Designing a minibinder for a Verrucomicrobiota acyltransferase

How can a small protein grip a surface of strands and loops, where polar backbone groups lie among oily and charged side chains? Any polar group it buries gives up water and needs a new partner. That is the problem this site on an acyltransferase from Verrucomicrobiota poses for an 85-residue minibinder. All structures and binding outcomes here are computed predictions, not laboratory measurements.

Target sequence: MGDNGQCTIGDFTLLNGALIMAEDRIEIGSYCLVSWNVGLADSDFHPLEPAQRLIDAQALAPYFKNRPGRPTLKTAPVKICDNVWIGMNAVVTKSVEPNVVVAGNPATVVKQFDRRGHGVRRDEFHC

Starting binder: RLTVRGRRLRPEDPDRIRRAGGREALLAASPDLVVEVRASPDMPPHDARAFAYPEPGSDYEIVIADLVLANGSLVRIRFRARRPR

Backbone model:
């Protein structure tokens, strides 16, 4: 990860074949379950603005004469808070609050864990 | 706590260059990535196998490393890094 990219993983977190694409920073908390074939990314890796898309396509084309440089990638750090379950094949591109299950591409919250009435105190479950 | 970072290993080790079939082959196949895995701040990093290839149209290379963590987790990390001089 040379100049910029970093990934951190908290204690008691299990990852089953996750792909982490950290251009800037991806932080994964503690007590997380990252299911099979999950992707985590802190960038789209390509621009959306049409003129920049053209420049990017030309920069990446192997045959293009006078290829320009790639546009600067946009990034935003992604924080997966404590006690998050990421479902199989999910793609996470935004931070996730603690104590939830997320699924899908893009991943969204599909369930919240019950933190009341169970008698278990976990003050470490933060963002 | 685990921290995962990619760092290019130096290509100047003659035995690594020779075994890979030359400096260009070493850099193309598994150039110099040190992936730091730390359980605490006091533990030294250890090396992981990685490969890198040039990103077209930039001063960056794309680095990919597969890690098996101490608890059995399997992670593939992908970064971009500026080419060393």
């Amino acid at each position: 990860m040379g100049d910029n990219g970093q990934c951190t993983i908290g204690d008691f977190t299990l990852l089953n074949g996750a792909l982490i694409m950290a251009e800037d920073r991806i932080e994964i908390g503690s007590y997380c379950l990252v299911s099979w074939n999950v992707g985590l990314a802190d960038s789209d890796f390509h621009p959306l603005e049409p003129a920049q898309r053209l420049i990017d396509a030309q920069a990446l084309a192997p045959y293009f004469k006078n290829r320009p440089g790639r546009p600067t990638l946009k990034t935003a750090p992604v924080k997966i808070c404590d006690n998050v379950w990421i479902g199989m094949n999910a793609v996470v591109t935004k931070s996730v609050e603690p104590n939830v299950v997320v699924a899908g591409n893009p991943a969204t919250v599909v369930k919240q864990f019950d933190r009341r009435g169970h008698g278990v105190r976990r003050d470490e479950f933060h963002c | 706590r685990l921290t995962v970072r990619g760092r290019r290993l130096r290509p100047e080790d003659p035995d690594r260059i020779r075994r890979a079939g030359g400096r260009e082959a070493l850099l193309a196949a598994s150039p110099d990535l040190v992936v730091e895995v730390r359980a605490s701040p006091d533990m030294p990093p250890h090396d992981a196998r990685a490969f890198a290839y040039p990103e077209p149209g930039s001063d960056y290379e794309i680095v990919i490393a597969d890690l098996v963590l101490a608890n059995g987790s399997l992670v593939r990390i992908r970064f971009r890094a500026r080419r060393p001089r």

Each trial alters the incumbent, the best design so far. Residues belong to the binder unless marked as the target's.

Trial 1 changes Val4 to Thr, Arg76 to His and Arg80 to Ala. In strand 1, Val4 pairs its backbone with target Cys7. In strand 6, Arg76 pairs with target Ala18 and Ile20, and Arg80 forms a salt bridge with target Glu23. Is this variant predicted to bind less well than the incumbent?

Result: Yes, much weaker binding is predicted. No reliable bound structure emerges. Losing the salt bridge may contribute, but no substitution can be singled out.

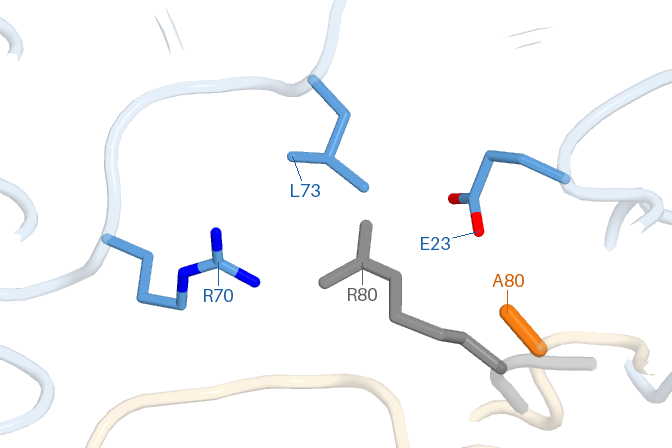
Arg80 (gray) to Ala (orange), overlaid on the earlier pose, with target Glu23, Arg70 and Leu73 (blue). Only one of the repeated predictions is pictured each time, with dashes for its possible hydrogen bonds; the description keeps to bonds found in a majority of the models.

Trial 2 changes Asn71 to Glu, in a loop where the asparagine hydrogen-bonds to the backbone of target Thr13. Is this harmful or helpful?

Result: Harmful, by prediction. The binder's placement becomes uncertain. An amide can donate a hydrogen bond and a carboxylate cannot, which may be the trouble.

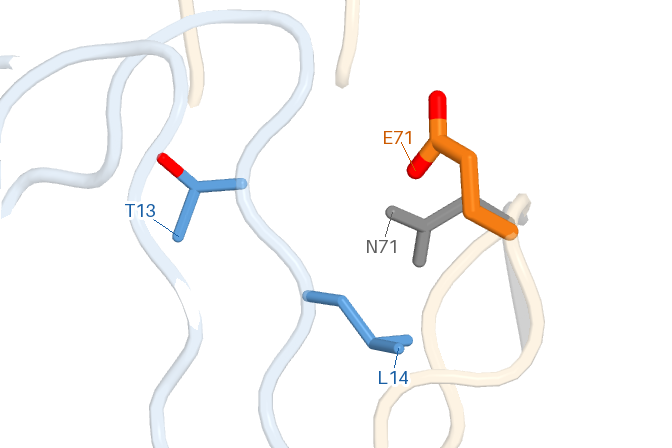
Asn71 to Glu, beside target Thr13 and Leu14.

Trial 3 changes Val4 to Leu, Leu74 to Trp and Arg80 to Glu. Val4 pairs with target Cys7, Arg80 bridges to target Glu23, and Leu74, in strand 6, bonds backbone to backbone with target Leu15, Gly17 and Ala18. What is the predicted effect?

Result: Negative. No dependable complex is found. Charge repulsion from target Glu23 and crowding by the larger side chains are both plausible.

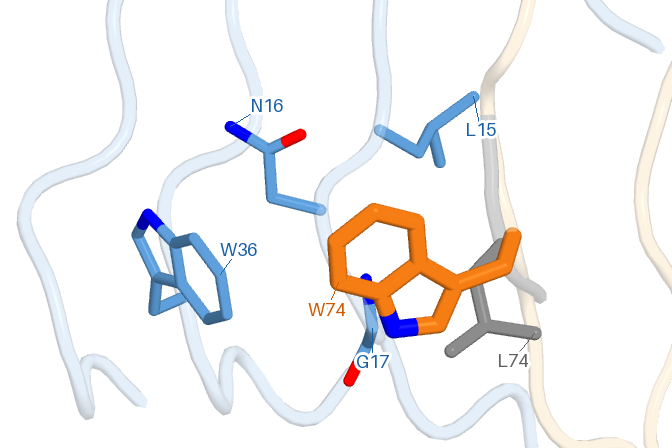
Leu74 to Trp, with target Leu15, Asn16, Gly17 and Trp36.

Trial 4 changes Asn71 to Trp, replacing the amide that bonds to target Thr13. Is this variant expected to bind less well than the incumbent?

Result: Yes, weaker binding is predicted. Its position on the target is unresolved. With an acid and an aromatic ring both faring poorly, this spot seems to suit a compact amide.

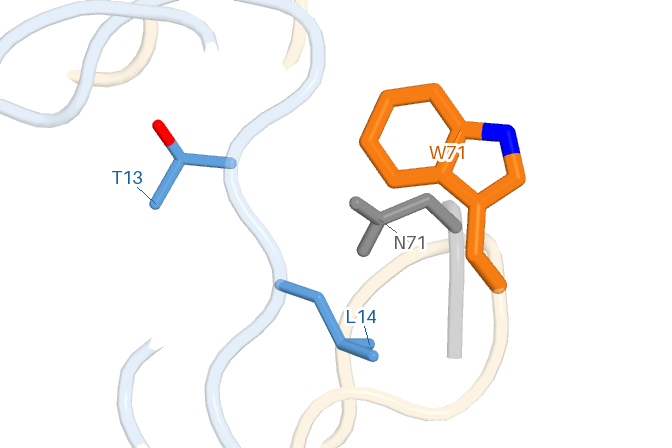
Asn71 to Trp, beside target Thr13 and Leu14.

Trial 5 changes Glu55 to Ser, Ser73 to Ile and Arg80 to Ile. Loop residue Glu55 forms a salt bridge with target Arg70, as Arg80 does with target Glu23, while Ser73 in strand 6 hydrogen-bonds to the backbone of target Leu15. Do these substitutions hurt or help?

Result: They are predicted to hurt greatly. The binder cannot be placed reliably, perhaps because none of the new side chains can reproduce those polar bonds.

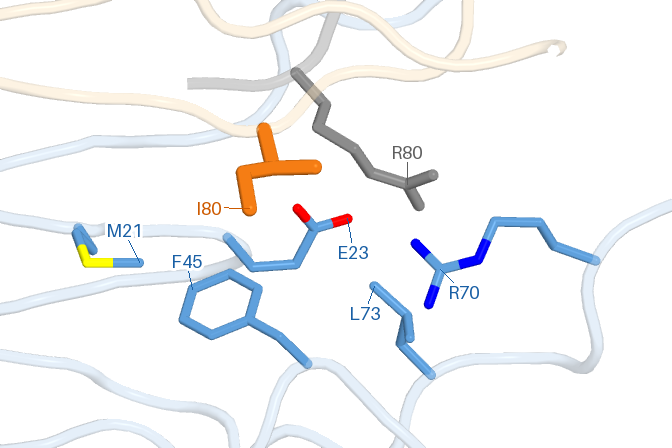
Arg80 to Ile, with target Met21, Glu23, Phe45, Arg70 and Leu73.

Trial 6 changes Arg5 to Gly in strand 1, removing a side chain that rests against target Gln6. What is the effect on computed binding?

Result: Strongly positive, and this becomes the incumbent. The glycine only grazes the target's own Gly5. Elsewhere, Met43 meets target Asp11, Asp42 comes near that like charge, and Val75 shifts from target Leu15 to target Ala18. The binder may settle differently, though the contacts do not clearly explain so large a gain.

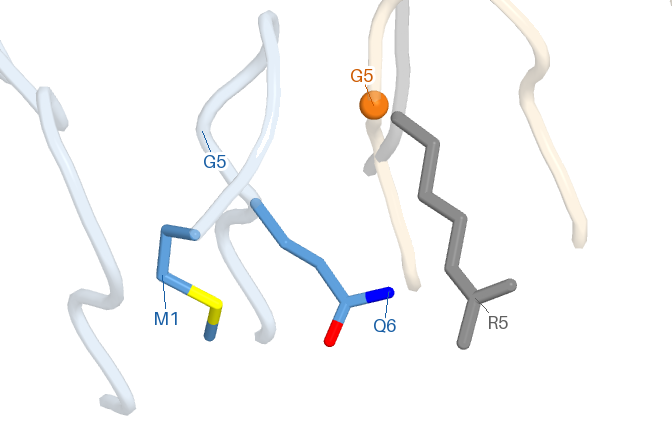
Arg5 to Gly, with target Met1, Gly5 and Gln6.

Trial 7 changes Thr3 to Met in strand 1, where threonine lies against target Gln6 and Thr8. Is a looser hold on the target to be expected?

Result: Yes, a far looser one is expected. No trustworthy arrangement emerges. Threonine's short, branched side chain favors strands and probably fits these polar neighbors better than long, flexible methionine.

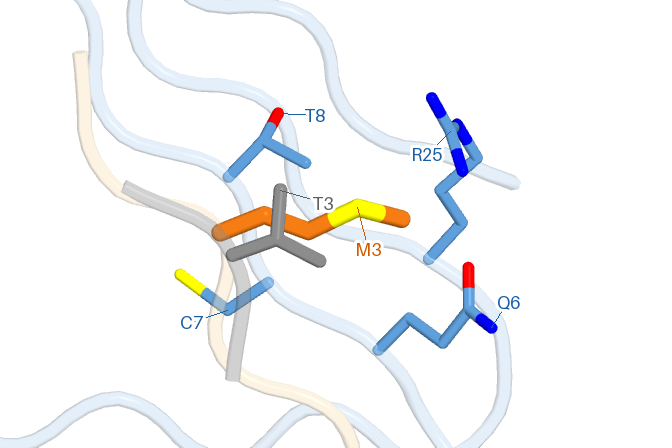
Thr3 to Met, with target Gln6, Cys7, Thr8 and Arg25.

Trial 8 changes Gly6 to Pro, Glu55 to Trp and Leu74 to Ser. The backbone of Gly6, in strand 1, bonds to target Asn4, Glu55 bridges to target Arg70, and Leu74 rests on target Gly17. Is the combination harmful or helpful?

Result: Helpful, by prediction, and all three are carried forward. Pro6 adds packing against target Asn4, Trp55 trades the salt bridge for contact with target Leu60, and Tyr60 hydrogen-bonds to target Arg70. Ser74 keeps its backbone pairing and adds a side-chain bond to the backbone of target Gly17. Any of these could contribute.

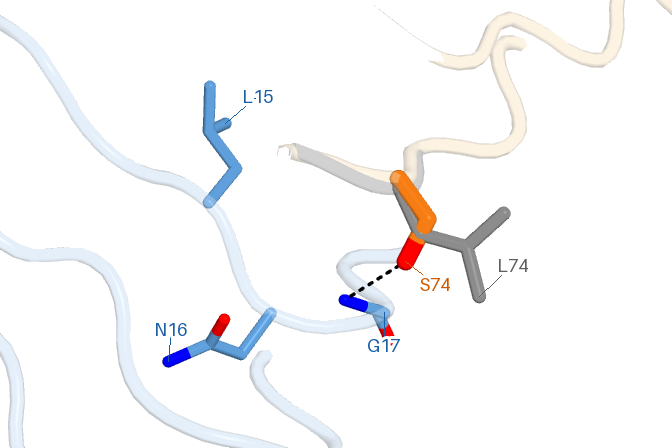
Leu74 to Ser, with target Leu15, Asn16 and Gly17.

Trial 9 changes Gly5 to Arg, restoring the original residue where glycine just brushes target Gly5. What is the predicted effect?

Result: Neutral, so glycine stays. Arginine again leans on target Gln6. Glycine's earlier advantage seems to depend on context, possibly on the neighboring residue, now Pro6.

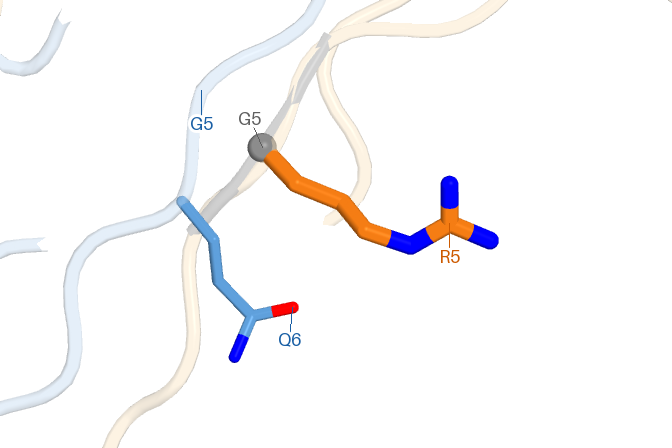
Gly5 to Arg, with target Gly5 and Gln6.

Trial 10 changes Thr3 to His, Asn71 to Met and Phe79 to Asp. Thr3 touches target Gln6 and Thr8, Asn71 bonds to target Thr13, and Phe79 in strand 6 nestles against target Gly5, Gln6 and Ala22. Is binding predicted to weaken?

Result: Yes, a large drop is expected. The bound structure is uncertain. Putting a charge where a ring was packed is probably costly, but positions 3 and 71 are also sensitive on their own.

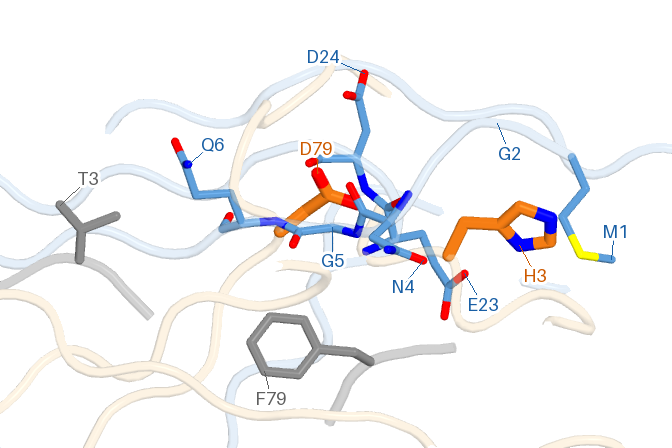
Phe79 to Asp and Thr3 to His, overlaid on the earlier pose, with target residues including Gly5, Gln6 and Glu23.

Trial 11 changes Ala20 to Gly, at a loop position with no lasting target contact. Does it harm or help?

Result: Neither, the prediction suggests, and alanine stays. Glycine makes no lasting contact either, which probably explains the indifference.

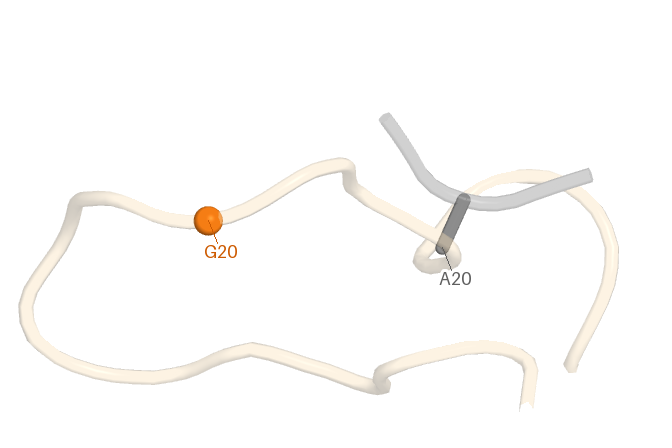
Ala20 to Gly, with the old binder overlaid on the new pose and no target residue nearby.

Trial 12 changes Leu9 to Val, Met43 to Ser and Pro84 to Arg, all in loops. Only Met43 steadily touches the target, at its Ile9 and Gly10. What is the effect on modelled binding?

Result: Strongly negative. None of the new residues holds a target contact, and Ile77 leaves target Cys7, although Phe79 reaches it and Gly57 and Arg80 gain backbone bonds. Losing methionine's nonpolar packing is a plausible cause, but it is not tested alone.

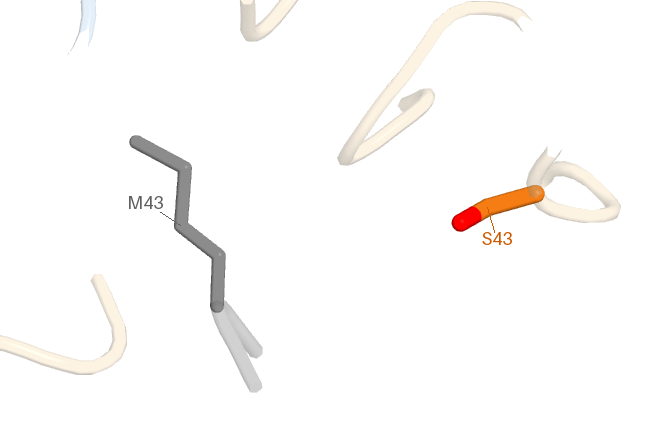
Met43 to Ser, with the old binder overlaid on the new pose and no target residue nearby.

Trial 13 changes Pro56 to Gln, Asn71 to Phe and Ser73 to Trp. Loop residue Pro56 skims target Arg67, while Asn71 and Ser73 bond to the target backbone at its Thr13 and Leu15. Is binding expected to be poorer than the incumbent's?

Result: Yes, far poorer binding is predicted. No convincing complex forms. Bulky rings probably cannot stand in for small polar groups so close to the target backbone.

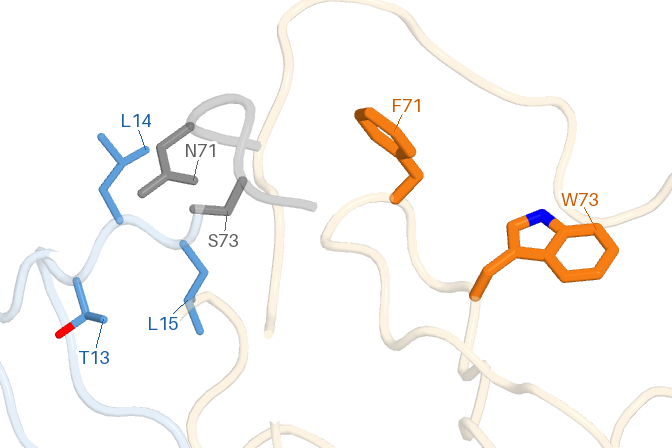
Ser73 to Trp and Asn71 to Phe, overlaid on the earlier pose, with target Thr13, Leu14 and Leu15.

Trial 14 changes Leu9 to Arg, Arg19 to Pro and Pro44 to Ala, all loop positions without persistent target contact. Is this harmful or helpful?

Result: Helpful, as computed, and all three join the incumbent. They still make no steady contact, but Ser40 gains a hydrogen bond to target Asp11, and Arg80 no longer sits near the like charge of target Arg70. An indirect effect through loop shape is possible.

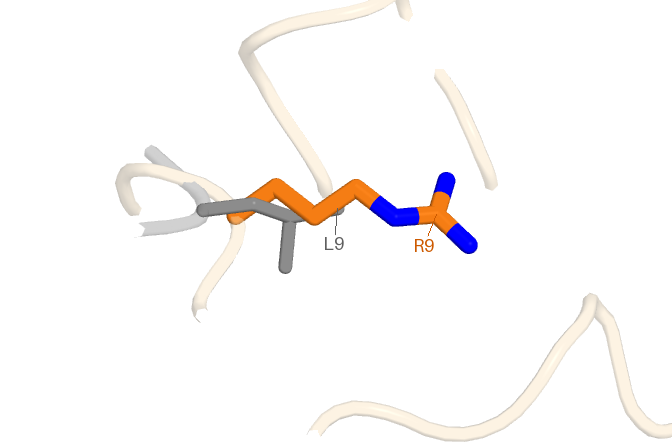
Leu9 to Arg, with no target residue close enough to draw.

Trial 15 changes Leu2 to Val, Thr3 to Arg and Ala81 to Glu. In strand 1, Leu2 pairs with and presses against target Ile9, and Thr3 touches target Gln6 and Thr8. Ala81, in strand 6, grazes target Asn4. What is the predicted effect?

Result: Strongly negative. Val2 keeps the backbone pairing but loses the packing, Arg3 retains only target Thr8, and Glu81 rests on target Asn4. Met43 also leaves target Ile9, and Tyr60 releases target Arg70. Uncovering the oily target Ile9 may be part of the cost.

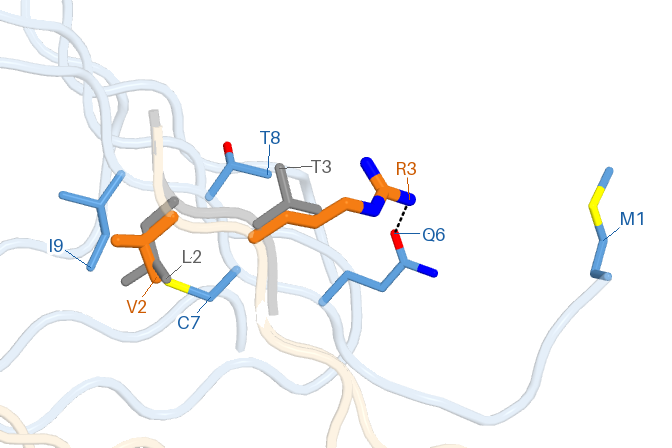
Thr3 to Arg and Leu2 to Val, with target Gln6, Cys7, Thr8 and Ile9.

Trial 16 changes Tyr60 to Asp in strand 5, where tyrosine hydrogen-bonds to target Arg70. Is weaker binding predicted?

Result: No, comparable binding is expected, and tyrosine stays. Asp60 has no lasting target contact. Among other shifts, Trp55 moves to target Leu73 and Pro56 takes over target Leu60. The tyrosine's bond appears dispensable, perhaps because the nearby loop adjusts.

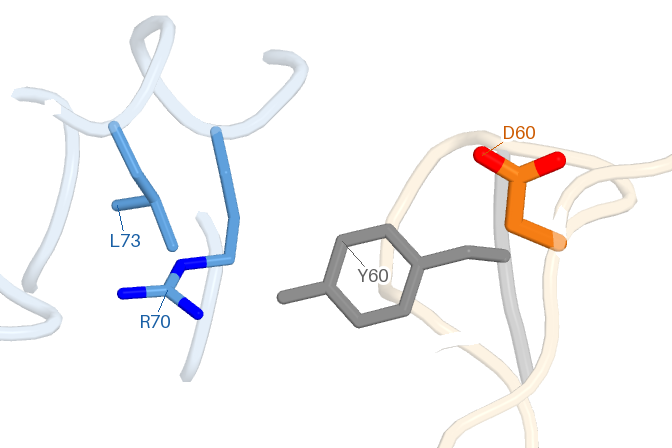
Tyr60 to Asp, with target Arg70 and Leu73.

Trial 17 changes Met43 to Leu, Trp55 to Glu and Ser74 to Thr. The old residues contact target Ile9, Leu60 and Gly17, respectively. Do the substitutions hurt or help?

Result: Neither, by prediction, so the incumbent stands. Leu43 lightly touches the region around target Ile9, Glu55 recovers its salt bridge with target Arg70, and Thr74 preserves serine's bonds. Similar chemistry at 43 and 74, with one contact exchanged for another at 55, may explain the tie.

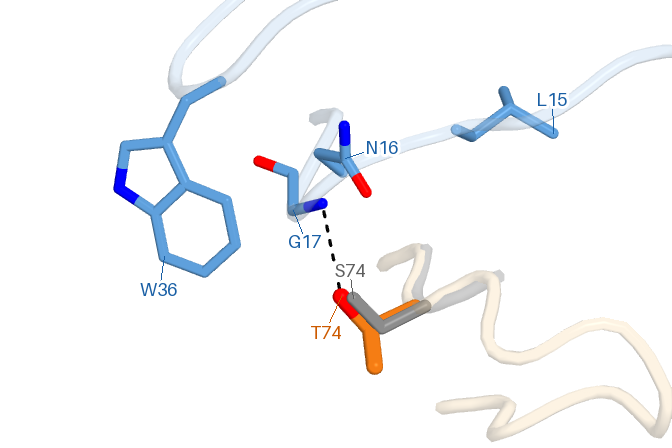
Ser74 to Thr, with target Leu15, Asn16, Gly17 and Trp36.

Trial 18 changes Gly5 to Lys, Pro6 to Val and Ser74 to Tyr. Gly5 brushes target Gly5, Pro6 lies against target Asn4, and the hydroxyl of Ser74 bonds to target Gly17. What is the computed effect?

Result: Negative. Lys5 meets target Gln6 and Val6 keeps target Asn4. Tyr74 rests on target Gly17 but loses both the hydroxyl bond and the backbone pairing with target Ala18, and Tyr60 releases target Arg70. A large ring at 74 may disturb the pairing, though it is never tried alone.

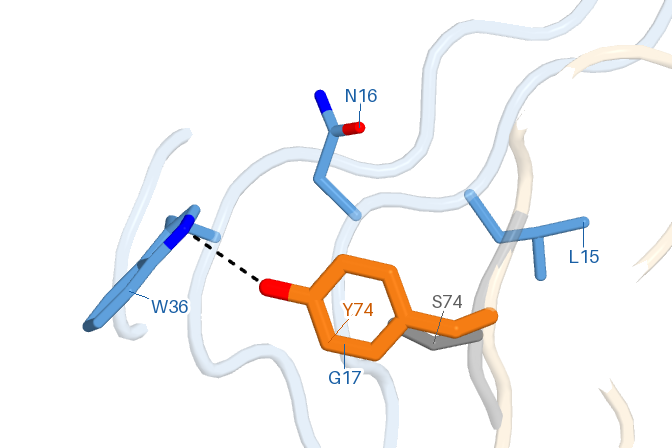
Ser74 to Tyr, with target Leu15, Asn16, Gly17 and Trp36.

Trial 19 changes Arg1 to His, Arg7 to Tyr and Trp55 to Met. At the chain's start, the backbone of Arg1 bonds to target Asp11. Arg7 in strand 1 skims target Asn4, and Trp55 lies on target Leu60. Is the variant expected to bind less well than the incumbent?

Result: Yes, weaker binding is predicted. His1 keeps the backbone bond, Tyr7 grazes target Asp3 and Asn4, and Met55 scarcely reaches target Arg70. Position 55 now offers neither tryptophan's packing nor glutamate's salt bridge, which may contribute.

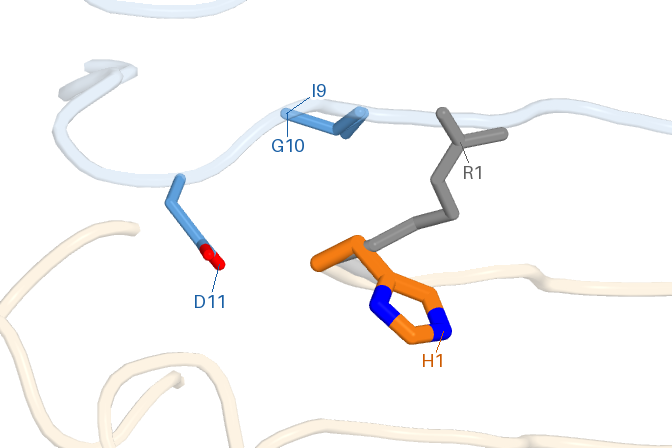
Arg1 to His, with target Ile9, Gly10 and Asp11.

The best design overall comes from trial 14 and is predicted to bind far better than the start, with a confidently modelled interface. It carries Arg5 to Gly, Gly6 to Pro, Leu9 to Arg, Arg19 to Pro, Pro44 to Ala, Glu55 to Trp and Leu74 to Ser.

Final binder: RLTVGPRRRRPEDPDRIRPAGGREALLAASPDLVVEVRASPDMAPHDARAFAYPWPGSDYEIVIADLVLANGSSVRIRFRARRPR

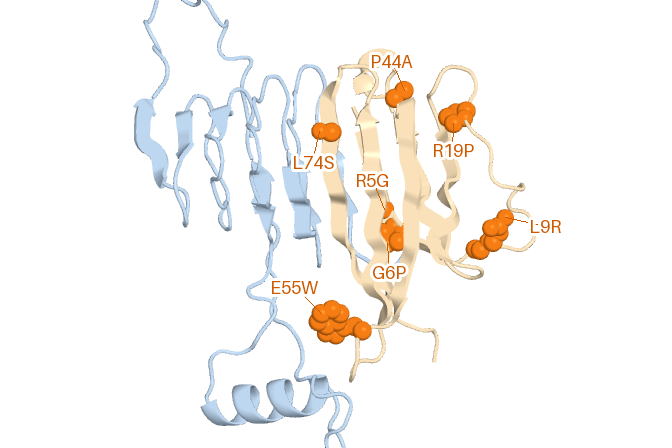
The final complex, with the target pale blue, the binder pale orange and side chains that differ from the start as orange spheres.

What, then, does this target want? The predictions favor backbone pairing along two binder strands: Leu2 and Val4 with target Ile9 and Cys7, and Ser74, Arg76 and Arg78 with the target stretch from Leu15 to Ala22. Single substitutions support a short, branched threonine at 3 and a compact amide at 71. Glycine at 5 helps greatly in one setting and ties with arginine in another.

Grouped substitutions suggest, less firmly, small hydroxyl side chains at 73 and 74, nonpolar ones at 2 and 43 near target Ile9, an aromatic ring at 79, and arginine at 80 facing target Glu23. Position 55 seems to accept either tryptophan against target Leu60 or glutamate against target Arg70, and loops outside the interface may matter indirectly. The predictions disfavor designs that put bulky rings at 71, 73 or 74, place acids at 71, 79 or 80, or strip the packing from target Ile9.